The surface this nanobody covered lay on a Serratia biofilm development regulator of the YmgB/AriR family. It combined a largely hydrophobic patch of helix, including several phenylalanines, with neighbouring loops and a rim of charged residues. All structures and binding outcomes described here were computed, and none was measured.

Target sequence: MNKRENIAIEISNYFSDTGITLKNEFELLGLIVAEMSQQDSPLSKKAIILKIYKRLEAEKKEELLFQYRKLLAFFL

Starting nanobody (VHH): QVQLVESGGRLVQTGGSLRLSCAASGDTDSILIMGWFRQAPGKEREFVAAIRWSTGRTYYADSVAGRFTISRDNAKNTVALQMNSLKPEDTAIYYCAAFSKLSEDYFYVYWGQGTQVTVSS

A model of the two together, with the target as the first chain:
């Protein structure tokens, strides 16, 4: 089993363990908002874009990649 | 500033229906997306449904698709969540949220205080 397959298995197990299912880009926005708004402060557009980019880099499932790209376009 | 007030949460039986309401006031012109989140005991807050203010397009979490309907009343700056075919798993505090534009570089999320929904067997 090569390095790339091991990484893909780890990411898949993570999402399976958390029960996260994303049907649209605003579900993704909801996750990002929940993570960021714990600070009760304005949300930087740049910070939101960076979080989308980080998730897009780690994501392998085509359905999720499509949603990340749609959300990125909403902010650009 | 935007203020959000939820109402309508109560105890219902499995299979029942319930309608939640959220009234927005203040700088409602800044709202880009309005929606609902929920938080069950011991779990993280999760997305339920949203409506894009400019288009009226609606979005749902997979767990509620086909059972819940979000709608808006523009004349009253109110969104509603019609919840049908309720299950014990839908038990949670439901929070209204508004994702608003502050400037070209900054946004803000306003939250209501939450309304309790309890679904019994």
């Amino acid at each position: 089993m090569n390095k790339r397959e091991n990484i893909a298995i780890e990411i898949s197990n993570y999402f399976s363990d958390t029960g996260i299912t994303l049907k649209n880009e605003f579900e993704l926005l909801g996750l990002i908002v929940a993570e960021m708004s714990q600070q009760d402060s304005p949300l930087s557009k740049k910070a939101i874009i960076l979080k989308i980019y980080k998730r897009l880099e780690a994501e392998k499932k085509e359905e999720l990649l499509f949603q990340y790209r749609k959300l990125l376009a909403f902010f650009l | 500033q935007v203020q959000l007030v939820e109402s309508g949460g109560r105890l219902v039986q499995t299979g029942g229906s319930l309608r939640l309401s959220c009234a927005a006031s203040g700088d409602t012109d800044s709202i880009l997306i309005m929606g609902w989140f929920r938080q069950a005991p011991g779990k993280e807050r999760e997305f339920v449904a949203a409506i894009r203010w400019s288009t009226g397009r609606t979005y749902y979490a997979d767990s509620v698709a086909g059972r819940f309907t979000i709608s808006r009343d523009n004349a009253k700056n109110t969104v509603a969540l019609q919840m049908n075919s309720l299950k014990p798993e839908d038990t949670a505090i439901y929070y209204c949220a508004a994702f608003s534009k502050l400037s070209e570089d900054y946004f803000y999320v306003y939250w209501g205080q939450g309304t309790q929904v309890t679904v019994s067997s």

Residues were numbered sequentially along each chain, not by an antibody scheme. At the start, the binder's CDR1 and CDR2 loops lay over target Phe26 and Phe74, while CDR3 reached target Phe75 and followed the stretch from Asp40 to Lys45. A script chose the mutations, all in the binder. Each mutant was built on the running best and compared with it.

Ile33 to Leu with Tyr59 to Arg gave weaker computed binding. In CDR1, Ile33 had rested against target Phe26 and Phe74, and in CDR2, Tyr59 had lain on target Asn24 and Phe26. The mutant could not be placed reliably on the target, so neither the altered branching nor the new charge could be singled out.

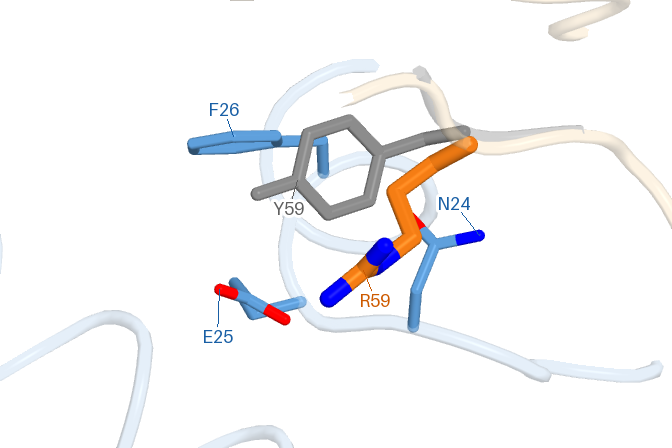
Binder Tyr59 to Arg is laid onto the earlier pose, with the old side chain gray, the new one orange and target Asn24, Glu25 and Phe26 blue. Dashes in these pictures mark polar contacts in a single prediction; the text counts only contacts that most of the models share.

Tyr59 to Lys with Tyr108 to Gln was predicted to reduce affinity. Besides losing the ring beside target Phe26, the binder lost a CDR3 tyrosine that had hydrogen bonded to target Asp40 and touched Ser41 and Pro42. No dependable pose showed what the more flexible replacements did, and the starting design remained the running best.

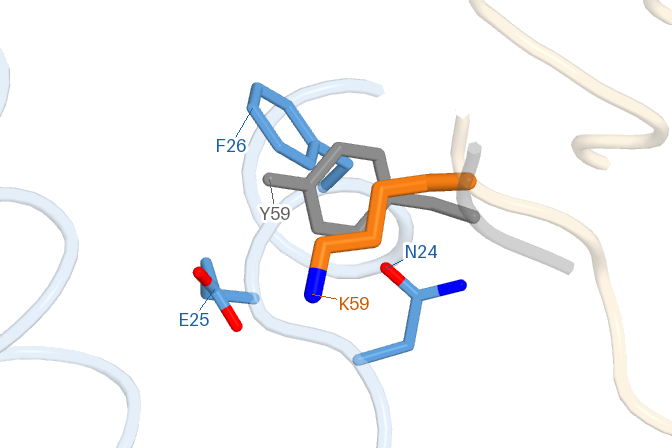
Binder Tyr59 to Lys is shown beside target Asn24, Glu25 and Phe26.

For Ile33 to Leu with Phe107 to Tyr, predicted binding strength grew greatly. Leu33 kept the contacts with target Phe26 and Phe74. Tyr107 in CDR3, like the phenylalanine before it, lay against target Lys45 and Phe75 and made a backbone-to-backbone hydrogen bond with Leu43. Elsewhere, binder Tyr59 gained contact with target Glu25, while binder Asp62 lost its packing against target Lys23, and binder Phe99 against target Val33 and Ile48.

Both mutations preserved hydrophobic bulk and may have refined the fit, with the tyrosine hydroxyl perhaps suiting the polar edge of the patch. The contacts did not explain so large a gain or show which mutation supplied it. Both were carried forward.

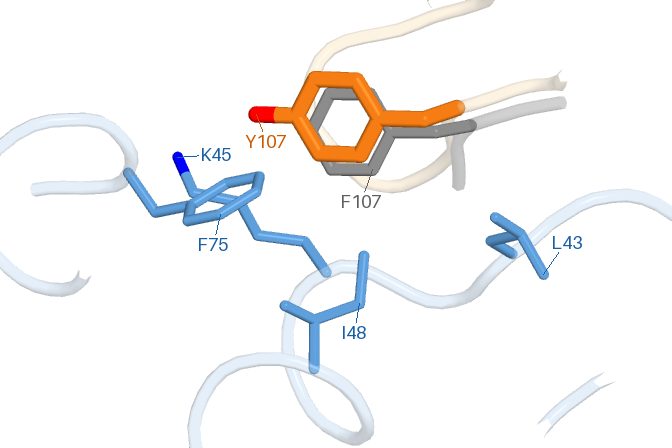
Binder Phe107 to Tyr is shown among target Leu43, Lys45, Ile48 and Phe75.

Leu102 to Tyr with Tyr106 to Arg was expected to weaken binding sharply. Both original CDR3 residues had leaned on target Pro42, and Tyr106 also on Ser44. Aromatic rings often stack well on proline, so arginine may have been a poor substitute, although the mutant had no reliable pose to confirm this.

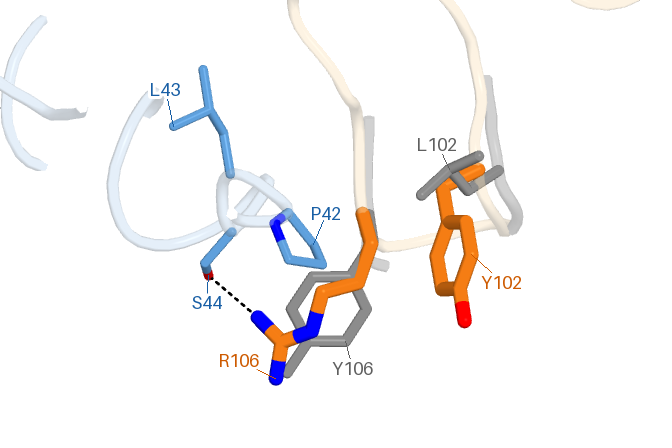
Binder Tyr106 to Arg and Leu102 to Tyr appear with target Pro42, Leu43 and Ser44.

Computed binding for Phe99 to Arg with Tyr106 to Trp was much weaker. In the running best, Phe99 of CDR3 sat among target Leu29, Phe74 and Phe75, a nonpolar setting where burying a charge would probably be costly. Tryptophan also added bulk where Tyr106 had met target Pro42 and Ser44. The mutant's placement was uncertain.

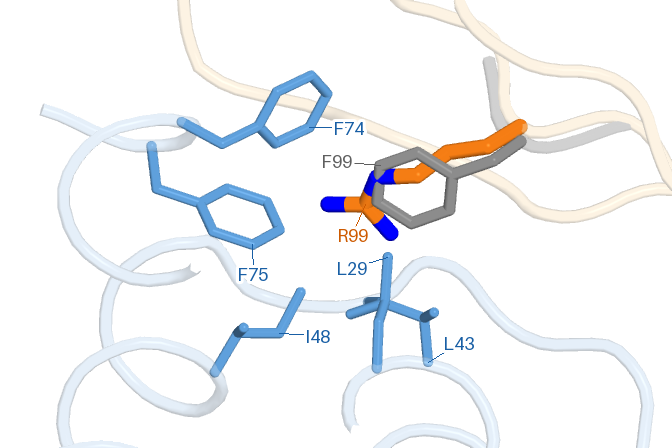
Binder Phe99 to Arg is laid onto the earlier pose among target Leu29, Leu43, Ile48, Phe74 and Phe75.

Asp105 to Leu with Tyr106 to Lys was predicted to cut affinity severely, and no clear pose emerged. Asp105 in CDR3 had shared a main-chain hydrogen bond with target Lys45, which leucine could in principle keep. The pair did, however, make the loop more positive near that lysine and remove the ring from target Pro42, and either could have hurt.

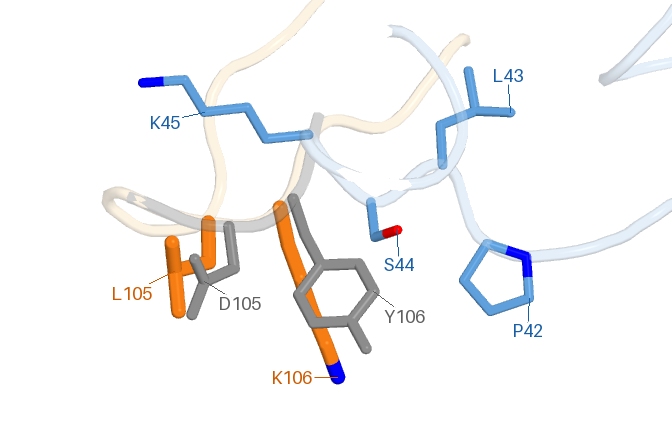
Binder Tyr106 to Lys and Asp105 to Leu appear along target Pro42, Leu43, Ser44 and Lys45.

With Leu33 to Ile and Tyr107 to Asn, modelled binding strength shrank greatly. The first mutation restored the starting residue beside target Phe26 and Phe74. The second put a small amide where a ring had covered target Lys45 and Phe75. Lost packing was a plausible cause, but the new contacts could not be established.

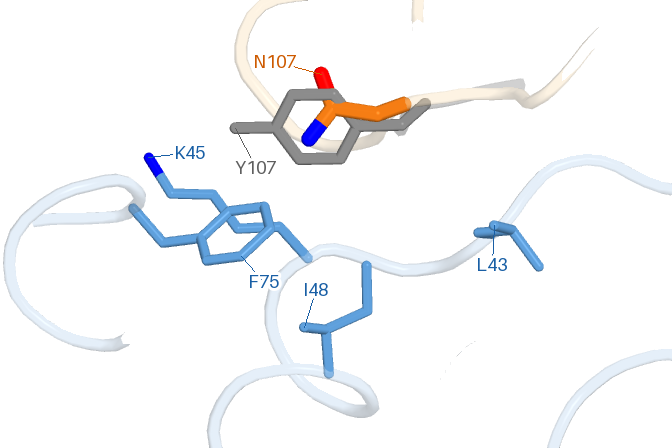
Binder Tyr107 to Asn is laid onto the earlier pose near target Leu43, Lys45, Ile48 and Phe75.

The expectation for Leu32 to Ile with Tyr108 to His was far weaker binding. Leu32 in CDR1 had touched target Phe74, and Tyr108 had spanned target Asp40, Ser41 and Pro42. Isoleucine branches closer to the backbone and histidine has a smaller ring, but without a trustworthy pose the loss went unexplained.

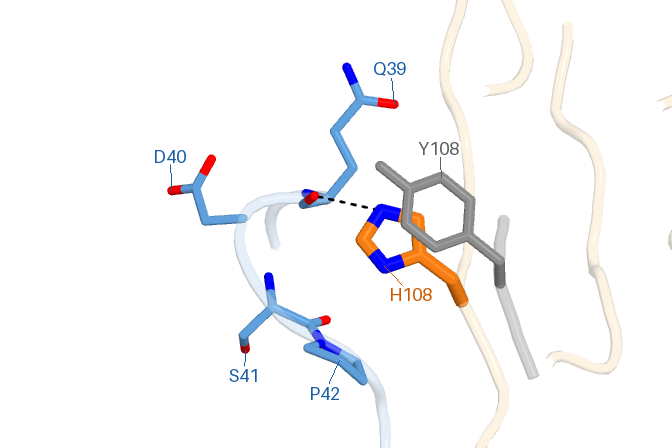
Binder Tyr108 to His is shown with target Gln39, Asp40, Ser41 and Pro42.

Leu33 to Phe with Phe99 to Tyr gave much weaker computed binding and no settled placement. Leu33 had fitted against target Phe26 and Phe74, and Phe99 against target Leu29, Phe74 and Phe75. A larger residue at 33 may have crowded this patch, or the new hydroxyl at 99 may have lacked a polar partner.

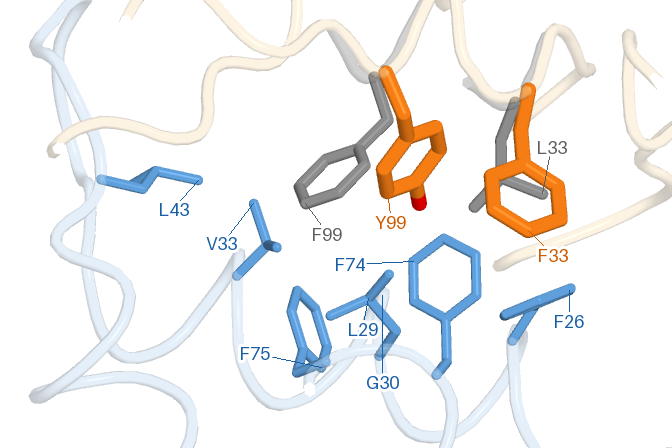
Binder Phe99 to Tyr and Leu33 to Phe are laid onto the earlier pose, with target residues including Phe26, Leu29, Phe74 and Phe75.

Asp105 to Leu with Tyr108 to Leu was predicted to reduce affinity greatly. The old residues had bonded to the backbone of target Lys45 and covered target Asp40 to Pro42, respectively. Leucines may have suited this fairly polar stretch poorly, though where they would sit remained unclear.

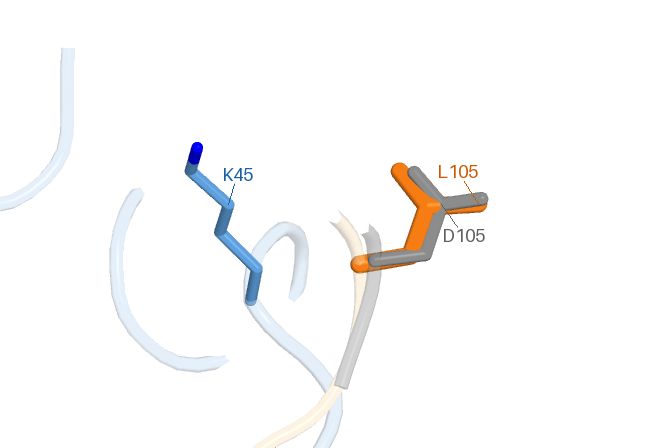
Binder Asp105 to Leu is shown beside target Lys45.

For Tyr59 to Phe with Asp105 to Tyr, predicted binding strength fell steeply. This mutant did have a defined pose. Phe59 stayed on target Phe26 but exchanged Glu25 for Asn24, Tyr105 kept the backbone bond to target Lys45, and binder Phe99 regained target Val33. These modest shifts hardly explained the loss, which suggested that the hydroxyl at 59 or the small acidic side chain at 105 mattered in other ways.

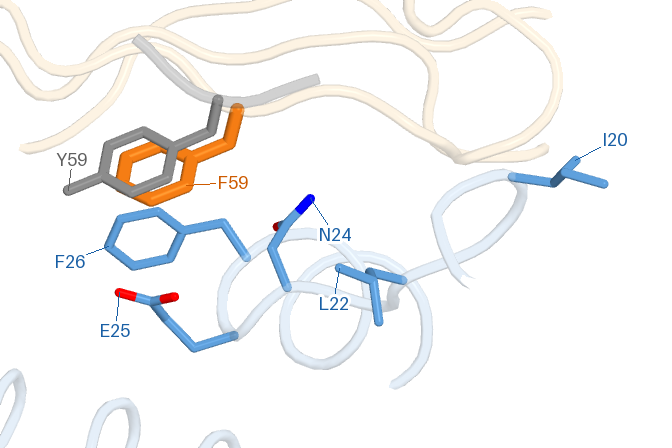
Binder Tyr59 to Phe is shown with target Ile20, Leu22, Asn24, Glu25 and Phe26.

Leu32 to Phe with Arg52 to Ser was expected to weaken binding greatly. Leu32 and the CDR2 residue Arg52 had both contacted target Phe74. Arginine can lie flat on an aromatic ring that serine may be too short to reach, while phenylalanine needs more room than leucine. No convincing pose distinguished these possibilities.

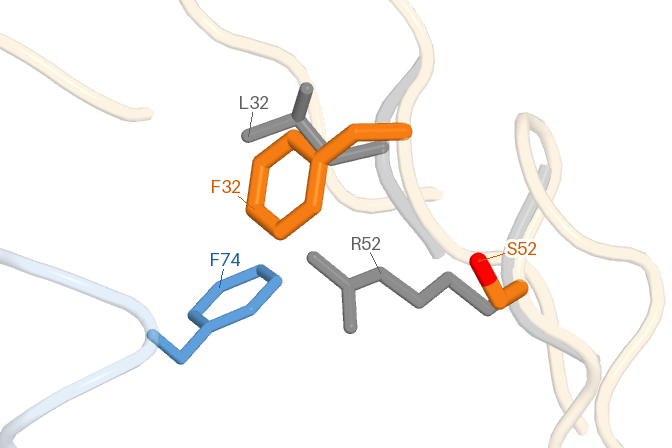
Binder Leu32 to Phe and Arg52 to Ser are laid onto the earlier pose beside target Phe74.

Computed binding for Leu102 to Met with Glu104 to Asp was far weaker. Leu102 had rested on target Pro42, and Glu104, also in CDR3, had only grazed target Lys45. The mutant could not be positioned with confidence, and the old contacts did not account for such a response to conservative mutations.

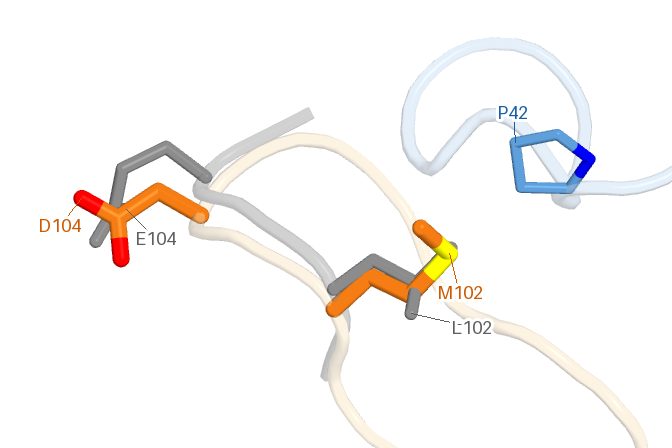
Binder Leu102 to Met and Glu104 to Asp appear with target Pro42.

Tyr59 to Arg with Tyr108 to Gln was predicted to enhance affinity. Arg59 kept the tyrosine's contacts with target Glu25 and Phe26, added Asn24 and formed a salt bridge with Glu25, despite lying near the positive target Lys70. Gln108 only brushed target Asp40 to Pro42, where the tyrosine had packed. Binder Ala50 also reached target Phe26, and binder Asp62 hydrogen bonded to the backbone of target Leu22.

The salt bridge was a plausible contributor, though its effect was not isolated. Each mutation had appeared in a losing mutant of the starting design, so their value probably depended on the surrounding sequence. This mutant became the running best.

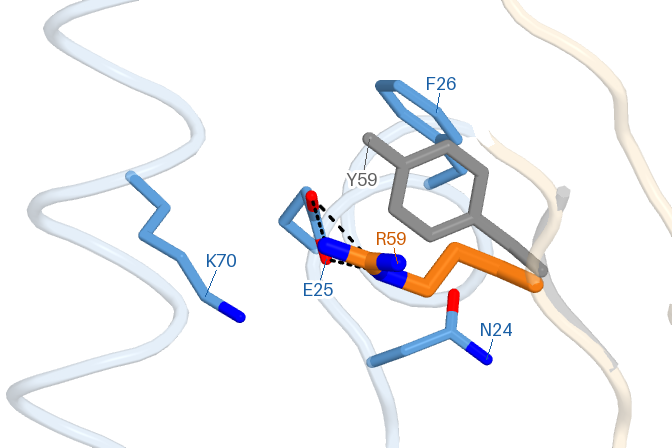
Binder Tyr59 to Arg is shown with target Asn24, Glu25, Phe26 and Lys70, with the earlier binder laid onto the mutant's pose.

With Leu33 to Ile and Arg52 to Ser, modelled binding strength dropped sharply. Both old side chains had pressed against target Phe26 and Phe74. Reshaping one and shortening the other may have uncovered those rings, but the mutant's position was too uncertain to tell.

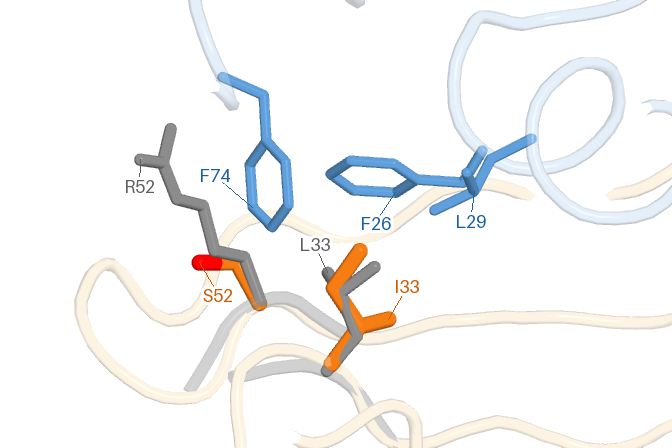
Binder Leu33 to Ile and Arg52 to Ser are laid onto the earlier pose near target Phe26, Leu29 and Phe74.

The expectation for Leu33 to Phe with Tyr107 to Phe was much weaker binding, with no dependable pose. In the starting design, Phe107 had made the same contacts as tyrosine with target Leu43, Lys45 and Phe75. That hinted at crowding by Phe33 against target Phe26 and Phe74, although the missing hydroxyl could also have mattered.

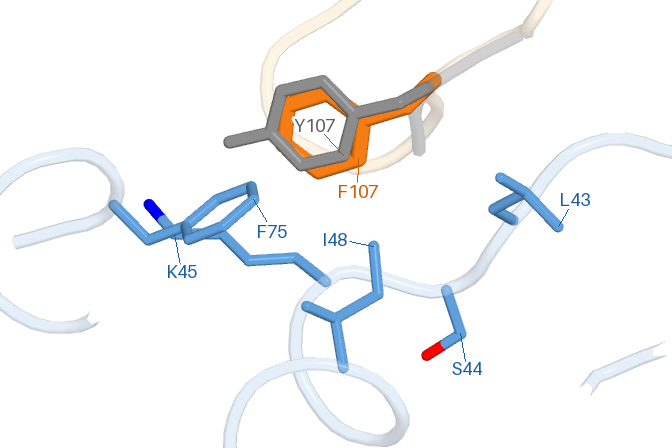
Binder Tyr107 to Phe is laid onto the earlier pose among target Leu43, Ser44, Lys45, Ile48 and Phe75.

Met34 to Val with Leu102 to Phe gave tighter computed binding. Position 34 in CDR1 made no lasting target contact before or after, and Phe102 gave up the leucine's hold on target Pro42. Meanwhile, binder Phe99 gained target Val33, binder Tyr107 gained target Ile48, and binder Leu32 left target Phe74. The benefit was presumably indirect, perhaps through the way the loops were supported. Both mutations were kept.

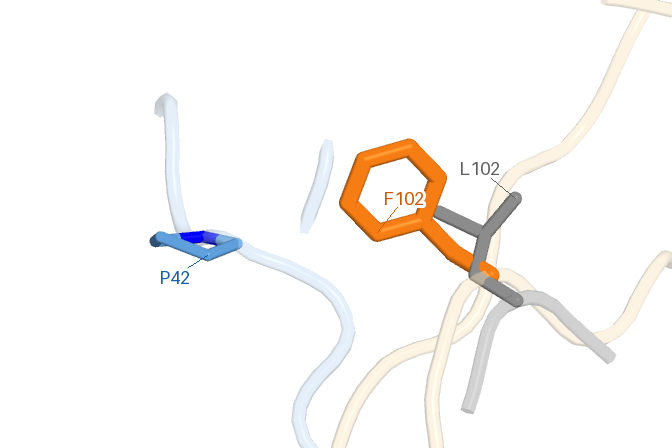
Binder Leu102 to Phe is shown with target Pro42.

Leu33 to Gln with Arg59 to Tyr was predicted to lower affinity greatly. Glutamine brought a polar amide to the position that had touched target Phe26, and tyrosine removed the charge that had paired with target Glu25. Either could have been costly, and no reliable complex showed which.

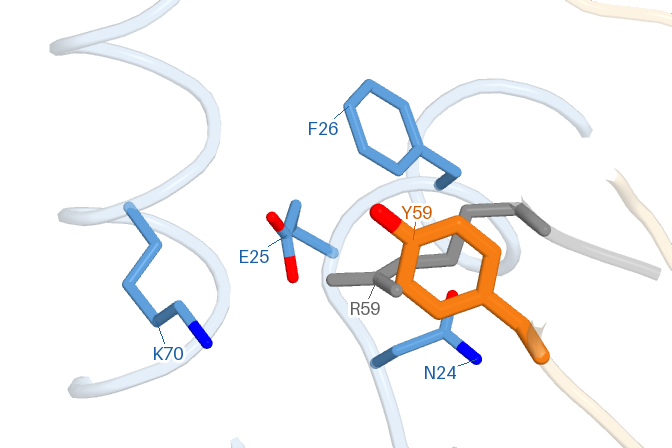
Binder Arg59 to Tyr is shown with target Asn24, Glu25, Phe26 and Lys70.

For Arg59 to Trp with Tyr107 to Trp, predicted binding strength shrank drastically, and the pose was unresolved. Tryptophan at 59 could not replace the salt bridge to target Glu25. At 107, it may have been too large for the space that tyrosine filled among target Lys45, Ile48 and Phe75.

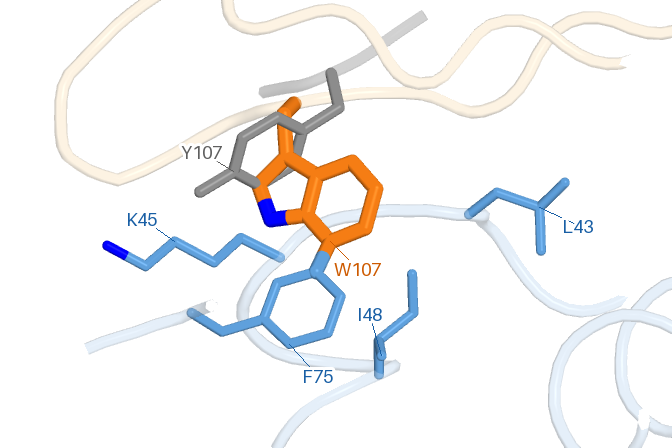
Binder Tyr107 to Trp is shown among target Leu43, Lys45, Ile48 and Phe75.

The best design overall carried Ile33 to Leu, Met34 to Val, Tyr59 to Arg, Leu102 to Phe, Phe107 to Tyr and Tyr108 to Gln. Its interface was modelled with confidence, and its predicted binding was far better than that of the starting design.

Final nanobody: QVQLVESGGRLVQTGGSLRLSCAASGDTDSILLVGWFRQAPGKEREFVAAIRWSTGRTRYADSVAGRFTISRDNAKNTVALQMNSLKPEDTAIYYCAAFSKFSEDYYQVYWGQGTQVTVSS

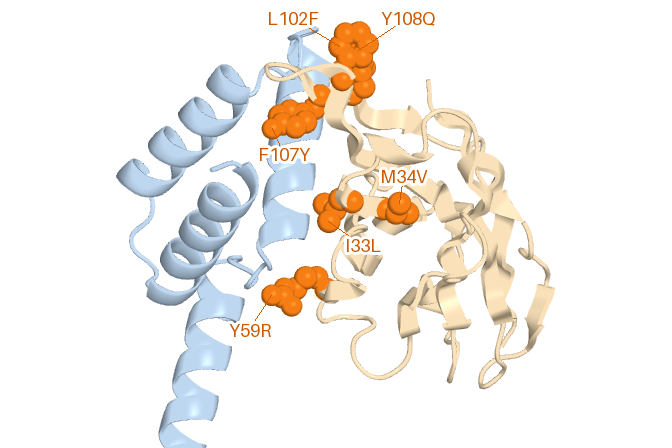
The whole final complex is shown with the target pale blue, the binder pale orange and the side chains that differ from the start as orange spheres.

The predictions favored a binder that covered the target's phenylalanines closely. Binder Leu33, Phe47, Ala50 and Arg52 gathered around target Phe26, with Arg52 also reaching Phe74, while the nonpolar ring of binder Phe99 met target Leu29, Val33, Phe74 and Phe75. Further along CDR3, they favored Tyr106 on target Pro42 and Ser44, and Tyr107 against target Lys45, Ile48 and Phe75, with backbone bonds from binder Asp105 and Tyr107 to target Lys45 and Leu43, respectively. At the rim, binder Arg59 paired with target Glu25 and was favored together with Gln108, once Leu33 and Tyr107 were present. Close target contact at binder positions 102 and 108 appeared dispensable.

Because mutations always came in pairs, the evidence on what to avoid was less specific. The predictions disfavored mutants with an aromatic or polar residue at binder position 33 or a return to isoleucine there, serine at 52, a charge or hydroxyl at 99, or any of the replacements tried for Asp105, Tyr106 and Tyr107.